The binder covered a mostly helical patch of the target, where exposed methionine and leucine side chains lay among charged residues and flanking loops. The target was 26S protease regulatory subunit 8 homolog B-like from Gossypium, possibly a single domain of it.

Target sequence: MQSRFDILKIHSRRMNLMRGIDLKKIAEKMNGASGAELKAVCTESGMFALRERRVHVTQEDFEMAVAKVMKKESEKNMSLRKLWK

Starting sequence of the 63-residue, three-helix minibinder: SNYDMMKQFILWLMEVFEEELEEVEREGEDEEEREEIIEKLRFLRDLISELENNPAYNAILQQ

Structure prediction before any mutation:
Amino acid sequence: MQSRFDILKIHSRRMNLMRGIDLKKIAEKMNGASGAELKAVCTESGMFALRERRVHVTQEDFEMAVAKVMKKESEKNMSLRKLWK
Amino acid sequence: SNYDMMKQFILWLMEVFEEELEEVEREGEDEEEREEIIEKLRFLRDLISELENNPAYNAILQQ
């Protein structure tokens, strides 16, 4: 929990986050996630905001990003090696 | 300012995806991933150009 939160915090420092973003809640949704998956959630959430020309990343952007990242791992997880990181 | 923060965010994402593209190209077998990264980079490059050259967009960012 704490390390996932710390990793999200590190990557989110580069982001312009909307007020009230709850990164602990996002970390809870990503139980067992690798560092690469945590970084991907941050970058994917940023992409959701930028595609709509928004400057602030919202909680919903993060939640959509979690769903996207975790869905890819569930549906296309033919390589167990990513889970070893 | 929102302009500066957004520009820095775009530049950071470009750096991340350029590094990921180099890794994917080194491995050589993830054509679908490679194309997705290229699309993201193209989008980001177009967006930064729009940001620098569009006064109406800049006015929105000044809110």
């Amino acid at each position: 929990m704490q390390s996932r939160f710390d990793i999200l915090k590190i990557h989110s420092r580069r982001m312009n986050l909307m007020r009230g973003i709850d990164l602990k809640k996002i970390a809870e949704k990503m139980n067992g996630a690798s560092g690469a998956e945590l970084k991907a959630v941050c970058t994917e959430s940023g992409m959701f905001a930028l595609r709509e020309r928004r400057v602030h990343v919202t909680q919903e952007d993060f939640e959509m990003a979690v769903a996207k990242v975790m869905k890819k791992e569930s549906e296309k997880n033919m390589s167990l090696r990513k889970l070893w990181k | 300012s929102n302009y500066d923060m957004m520009k820095q965010f775009i530049l950071w994402l470009m750096e991340v995806f350029e590094e990921e593209l180099e890794e994917v190209e080194r491995e050589g077998e993830d054509e679908e991933e490679r194309e997705e990264i290229i699309e993201k980079l193209r989008f980001l490059r177009d967006l930064i150009s729009e940001l620098e050259n569009n006064p109406a967009y800049n006015a929105i960012l000044q809110q």

All structures and outcomes here were predicted computationally, and none was tested by experiment. Each mutant was compared with the parent sequence, meaning the best design up to that point, and its substitutions were carried forward only where stated. Substitutions always refer to the binder.

K40W replaced a helix 2 lysine that formed a salt bridge with target E44, rested on target M47 and sat near the like charge of target K68. Predicted binding was reduced. The tryptophan kept only the methionine contact, and binder E39 also lost its salt bridge to target R51. Losing the charge pairing probably cost more than relieving the repulsion gained.

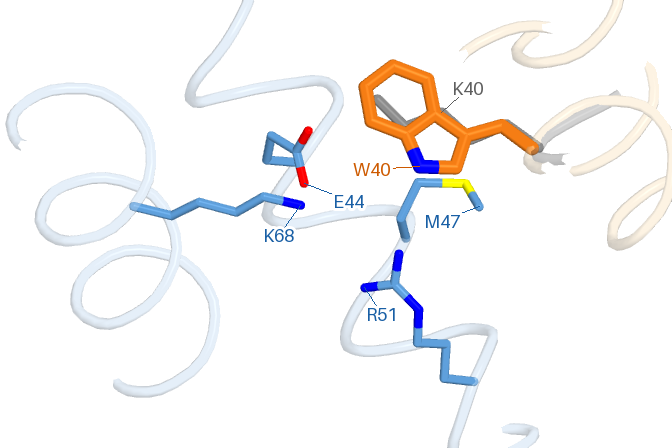
K40W beside target E44, M47, R51 and K68, with the old side chain gray, the new one orange and target residues blue. These views use one predicted model apiece and draw its polar contacts as dashes; only those that persist from model to model count as bonds in the text.

W12F changed a helix 1 tryptophan that lay against target R14 and T43. It was predicted to improve binding and entered the parent sequence. The phenylalanine touched target R14 and M15, while binder M5, M6 and L13 picked up contacts and binder V16 and E36 lost some. The smaller ring may have let helix 1 settle more closely.

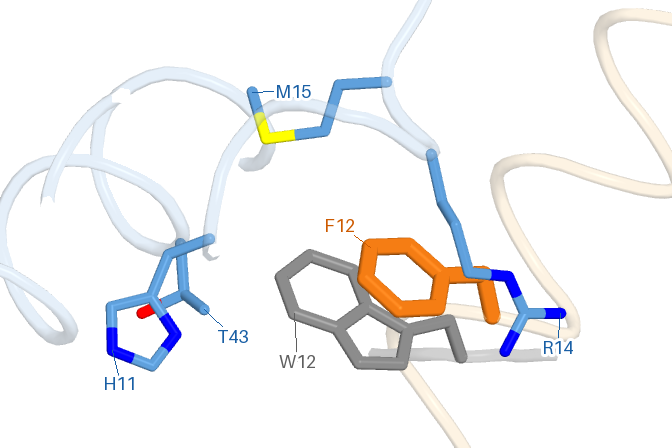
W12F with target H11, R14, M15 and T43.

F9Q put an amide in place of a helix 1 ring that contacted target M15, G46, L50 and V57. Computed binding went up, and the substitution was kept. The glutamine still touched target M15 and L50 and hydrogen-bonded to the backbone of target N16, while binder M5 gained a backbone hydrogen bond to the same residue. Satisfying the polar groups of this loop apparently outweighed the lost hydrophobic contact.

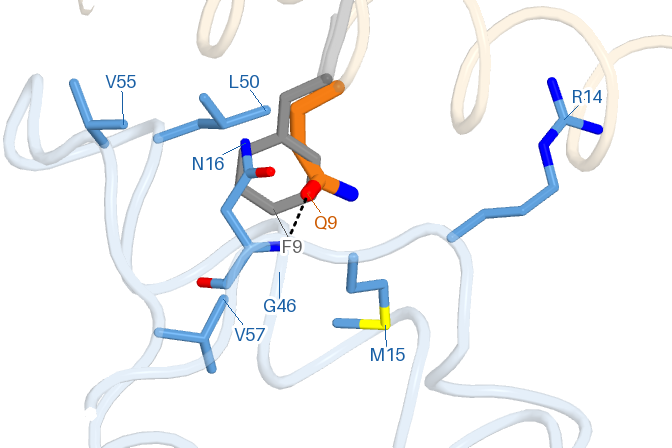
F9Q among target residues including M15, N16, G46 and L50.

F17Y+E35R+E50D altered a helix 1 ring lying on target T43 and M47 and two helix 2 glutamates: E35 had no lasting contact, and E50 paired with target R53. Predicted binding was essentially unchanged. Binder Y17 added a hydrogen bond to target T43, neither R35 nor D50 engaged the target, and binder Y57 hydrogen-bonded to target R53. The gains and losses may have cancelled, or each may have been small.

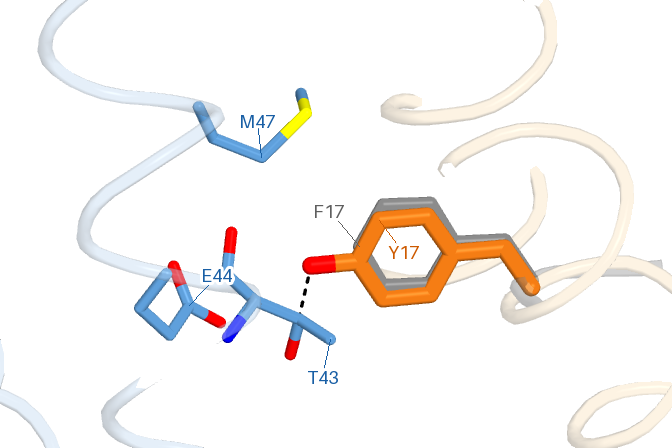
F17Y with target T43, E44 and M47.

F17W enlarged that same ring over target T43 and M47. Computed binding stayed about level. The tryptophan touched target E44 and M47, so it seemed to trade one contact for another.

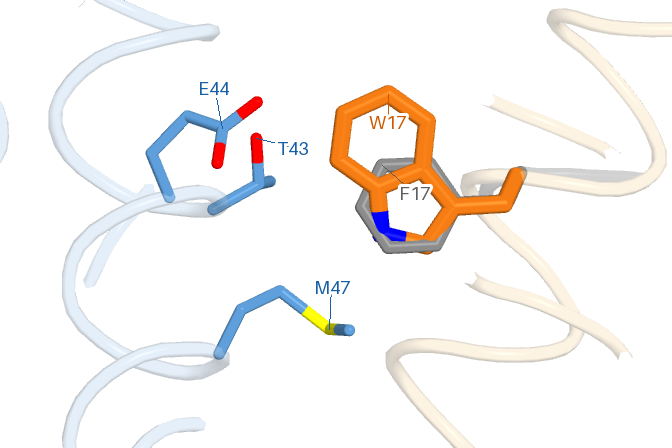
F17W beside target T43, E44 and M47.

Y57F removed the hydroxyl from a helix 3 tyrosine that had no consistent target contact in the parent sequence. Predicted binding improved, and F57 was carried forward. The ring lay against target R53, and a less polar ring may have sat more comfortably along the arginine. Contact alone was not a full explanation, since the tyrosine had reached that arginine in the previous two mutants without a net benefit.

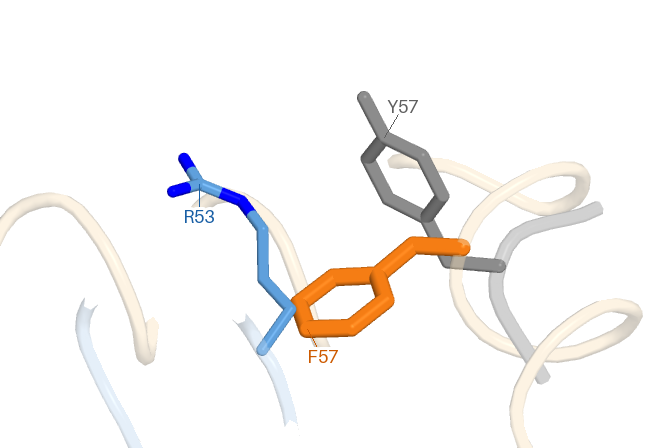
Y57F next to target R53.

Q8S shortened a helix 1 glutamine that did not regularly touch the target. There was no appreciable change in predicted binding. The serine also made no steady contact, consistent with a position outside the interface.

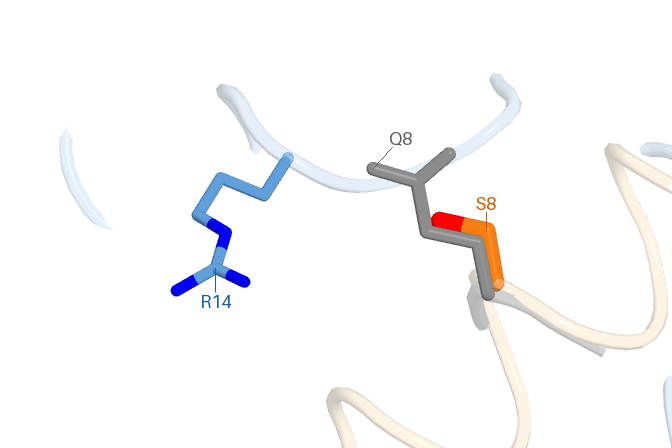
Q8S with target R14.

F12Y added a hydroxyl to the ring resting on target R14 and M15. Computed binding held steady. The tyrosine retained only the arginine contact, suggesting that ring size mattered more here than touching the methionine.

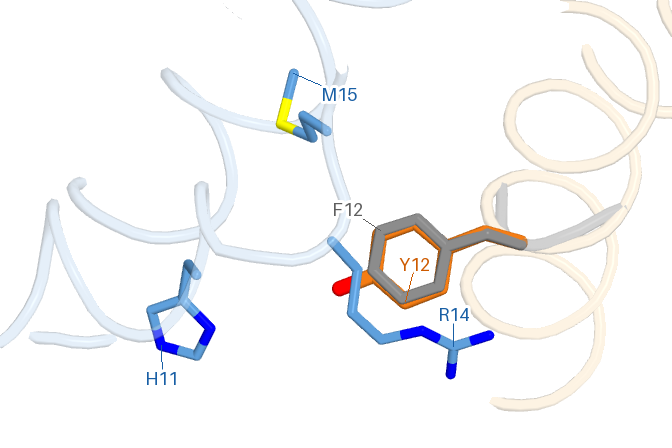
F12Y with target H11, R14 and M15.

E36W replaced a helix 2 glutamate salt-bridged to target K72. Predicted binding remained about the same. The tryptophan leaned on that lysine, and binder E39 lost its pairing with target R51. Nonpolar contact with the lysine chain may have made up for the lost charge interactions.

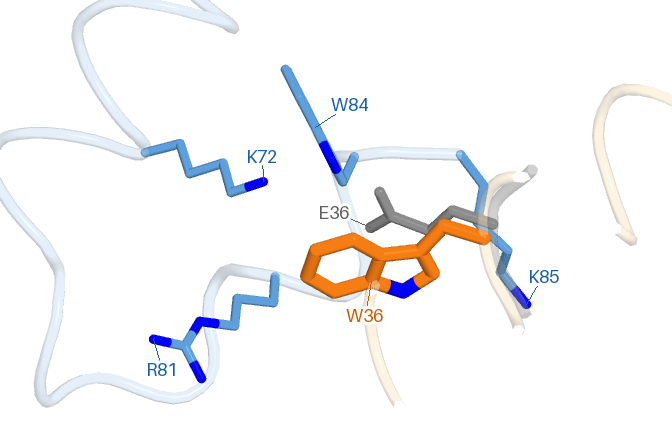
E36W with target K72, R81, W84 and K85.

F17Y, now on its own, modified the ring touching target T43 and M47. It left computed binding much as before. The tyrosine stayed on the methionine and hydrogen-bonded to the threonine, a bond perhaps worth little more than one to water.

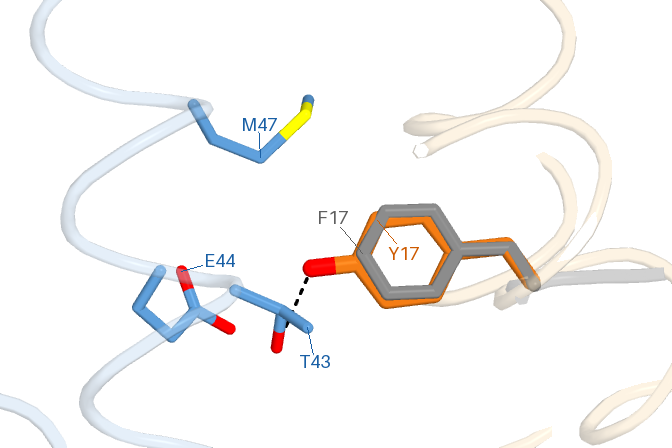
F17Y near target T43, E44 and M47.

M6Y+I48K+I60M changed a helix 1 methionine that contacted target L50, R53, R54 and V55, along with isoleucines in helices 2 and 3 that had no stable target contact. The combination was predicted to improve binding and became the parent sequence. Binder Y6 kept the methionine's contacts and hydrogen-bonded to the backbone of target L50, binder M60 reached target R53, and binder K48 remained uninvolved. Binder E39 and F43 lost contact with target R51 and L50, respectively. A closer fit around the target loop was the likely reason for the gain, but no single substitution could be credited.

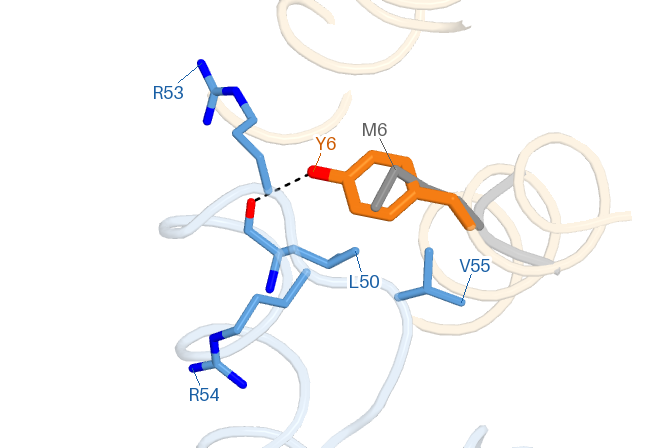
M6Y with target L50, R53, R54 and V55.

E36Y exchanged the glutamate paired with target K72 for a polar aromatic. Predicted binding was effectively unchanged. The tyrosine hydrogen-bonded to target E44 and K68, and binder Q9 gained a hydrogen bond to target N16. One set of polar contacts seemed as useful as the other.

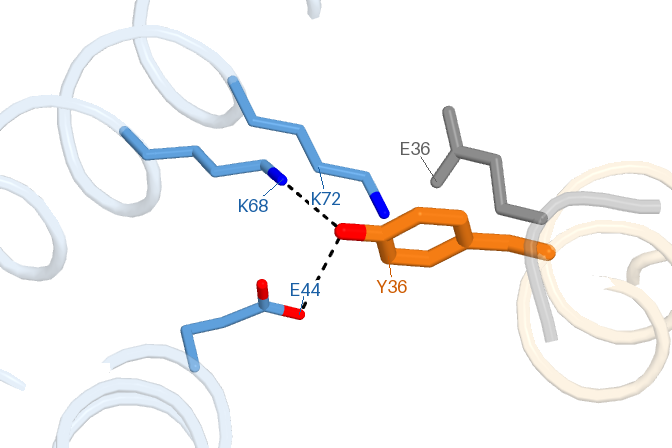
E36Y with target E44, K68 and K72.

F57A removed the helix 3 ring that lay on target R53. Computed binding went down. The alanine made no lasting contact, binder M60 came away from the arginine, and binder Y6 lost its hydrogen bond to the backbone of target L50. The ring therefore appeared to support its neighbours as well as making its own contact.

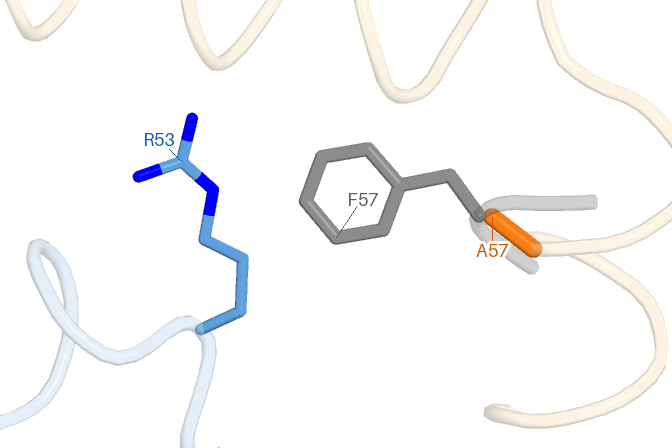
F57A next to target R53.

I10V+L13F+F17W reshaped the hydrophobic face of helix 1, where I10 touched target L50, L13 touched target T43, G46 and M47, and F17 touched target T43 and M47. Predicted binding hardly moved. All three positions kept their partners, and binder F13 also reached target M15 and L50. Contacts shifted around binder M5, Y6 and Q9, including the loss of the M5 hydrogen bond, which may have offset the extra packing.

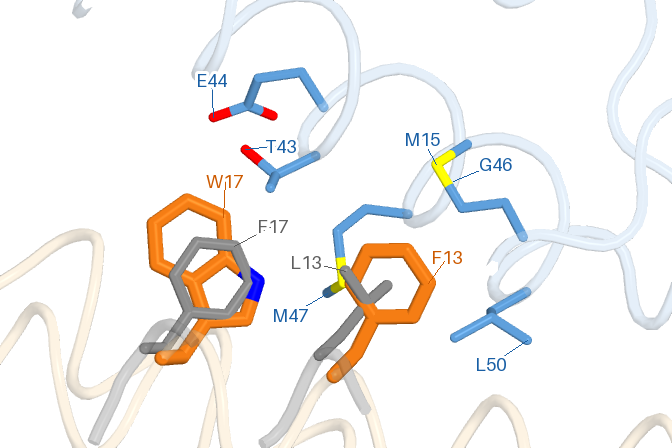
L13F and F17W with target M15, T43, E44, G46, M47 and L50.

E50D shortened the helix 2 glutamate that formed a salt bridge with target R53. Computed binding was comparable to that of the parent sequence. The aspartate only grazed the arginine, so this salt bridge probably contributed little.

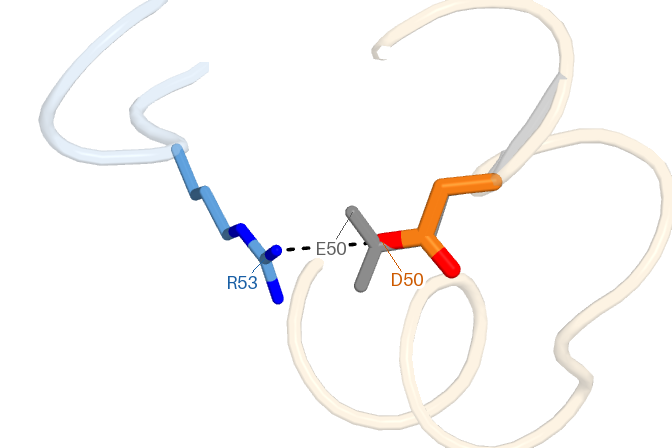
E50D beside target R53.

L13H+L47Q+M60N made three hydrophobic positions polar: L13, which lay on target T43, G46 and M47, and L47 and M60, both on target R53. No clear change in predicted binding followed. Binder H13 kept the leucine's contacts and added target L50, whereas binder Q47 and N60 only brushed the target. Binder Q9 moved its hydrogen bond from the backbone of target N16 to that of target R14. The contacts did not readily explain why the lost packing was tolerated.

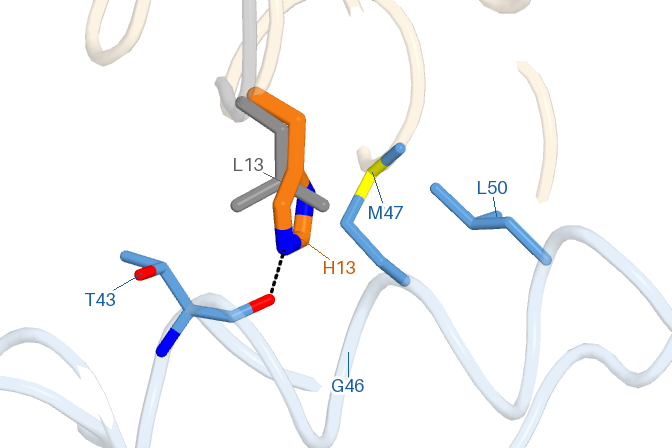
L13H with target T43, G46, M47 and L50.

Y6N+I10A+M60Q replaced the tyrosine spanning target L50, R53, R54 and V55, the isoleucine on target L50 and the methionine on target R53. This mutant was predicted to impair binding severely. Binder N6 touched only target V55 and lacked the backbone hydrogen bond, binder A10 scarcely reached target L50, and binder Q60 had no steady partner. Position 60 had accepted a polar residue in the previous mutant, which pointed to lost bulk at positions 6 and 10, although their effects were not separated.

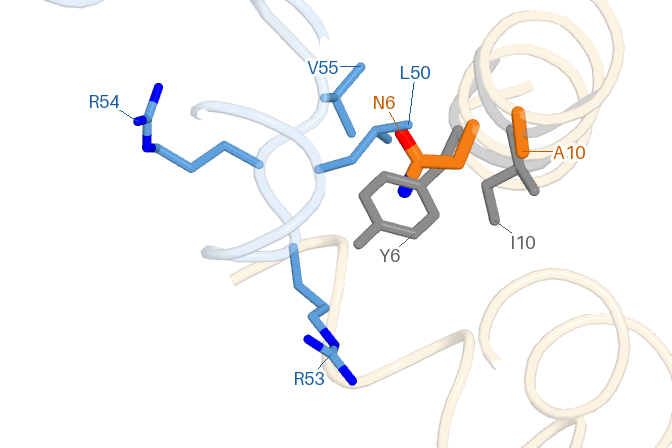
Y6N and I10A with target L50, R53, R54 and V55.

D30P changed a binder loop aspartate in marginal contact with target K76. Computed binding showed no real shift. The proline had no regular target contact, and the position was probably too peripheral to matter.

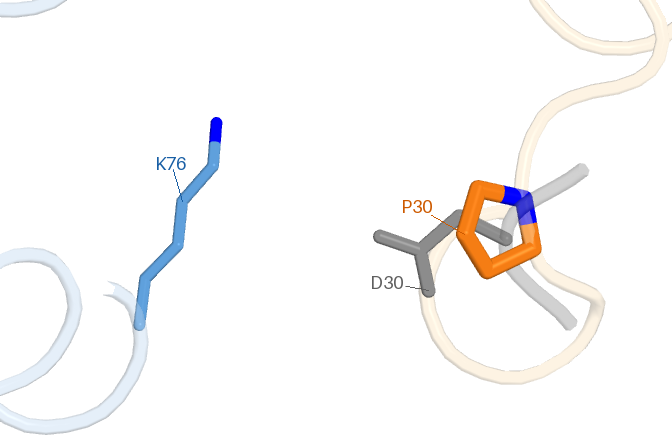
D30P with target K76.

L47V trimmed the helix 2 leucine resting on target R53. Predicted binding was about equal to that of the parent sequence. The valine kept the contact, so a smaller hydrophobic residue seemed sufficient. Added contacts at binder Q9, E39 and F43 brought no evident benefit.

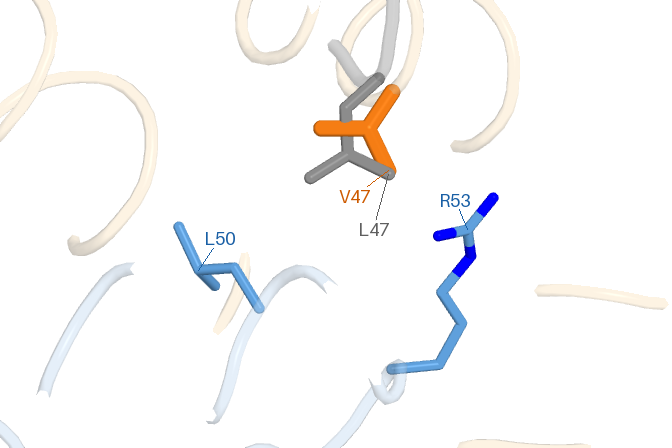
L47V with target L50 and R53.

The best design overall was M6Y+F9Q+W12F+I48K+Y57F+I60M. Its predicted binding was far better than that of the starting sequence, and its interface was modelled with confidence.

Final sequence: SNYDMYKQQILFLMEVFEEELEEVEREGEDEEEREEIIEKLRFLRDLKSELENNPAFNAMLQQ

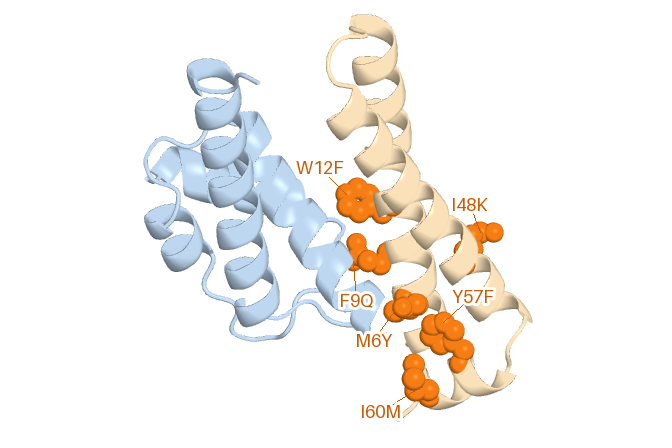
The final complex, with the target pale blue, the binder pale orange and the side chains that differ from the start as orange spheres.

The predictions favored a binder that enclosed target L50 and the loop from R53 to V55, using tyrosine at binder position 6, a branched hydrophobic residue at 10 and phenylalanine at 57. Binder L47 and M60 joined this cluster but appeared more replaceable. At the target loop from R14 to N16, the preference was for glutamine at binder position 9, able to hydrogen-bond to the backbone, and phenylalanine or tyrosine rather than tryptophan at 12. Over target T43 and M47, binder positions 13 and 17 accepted several bulky side chains, while lysine at 40 supplied a charge partner for target E44.

Changes at binder positions 8, 30, 36 and 50 made little computed difference. The predictions disfavored replacing the lysine at 40 with tryptophan, removing the ring at 57 and, most strongly, shrinking positions 6 and 10 together while making 60 polar.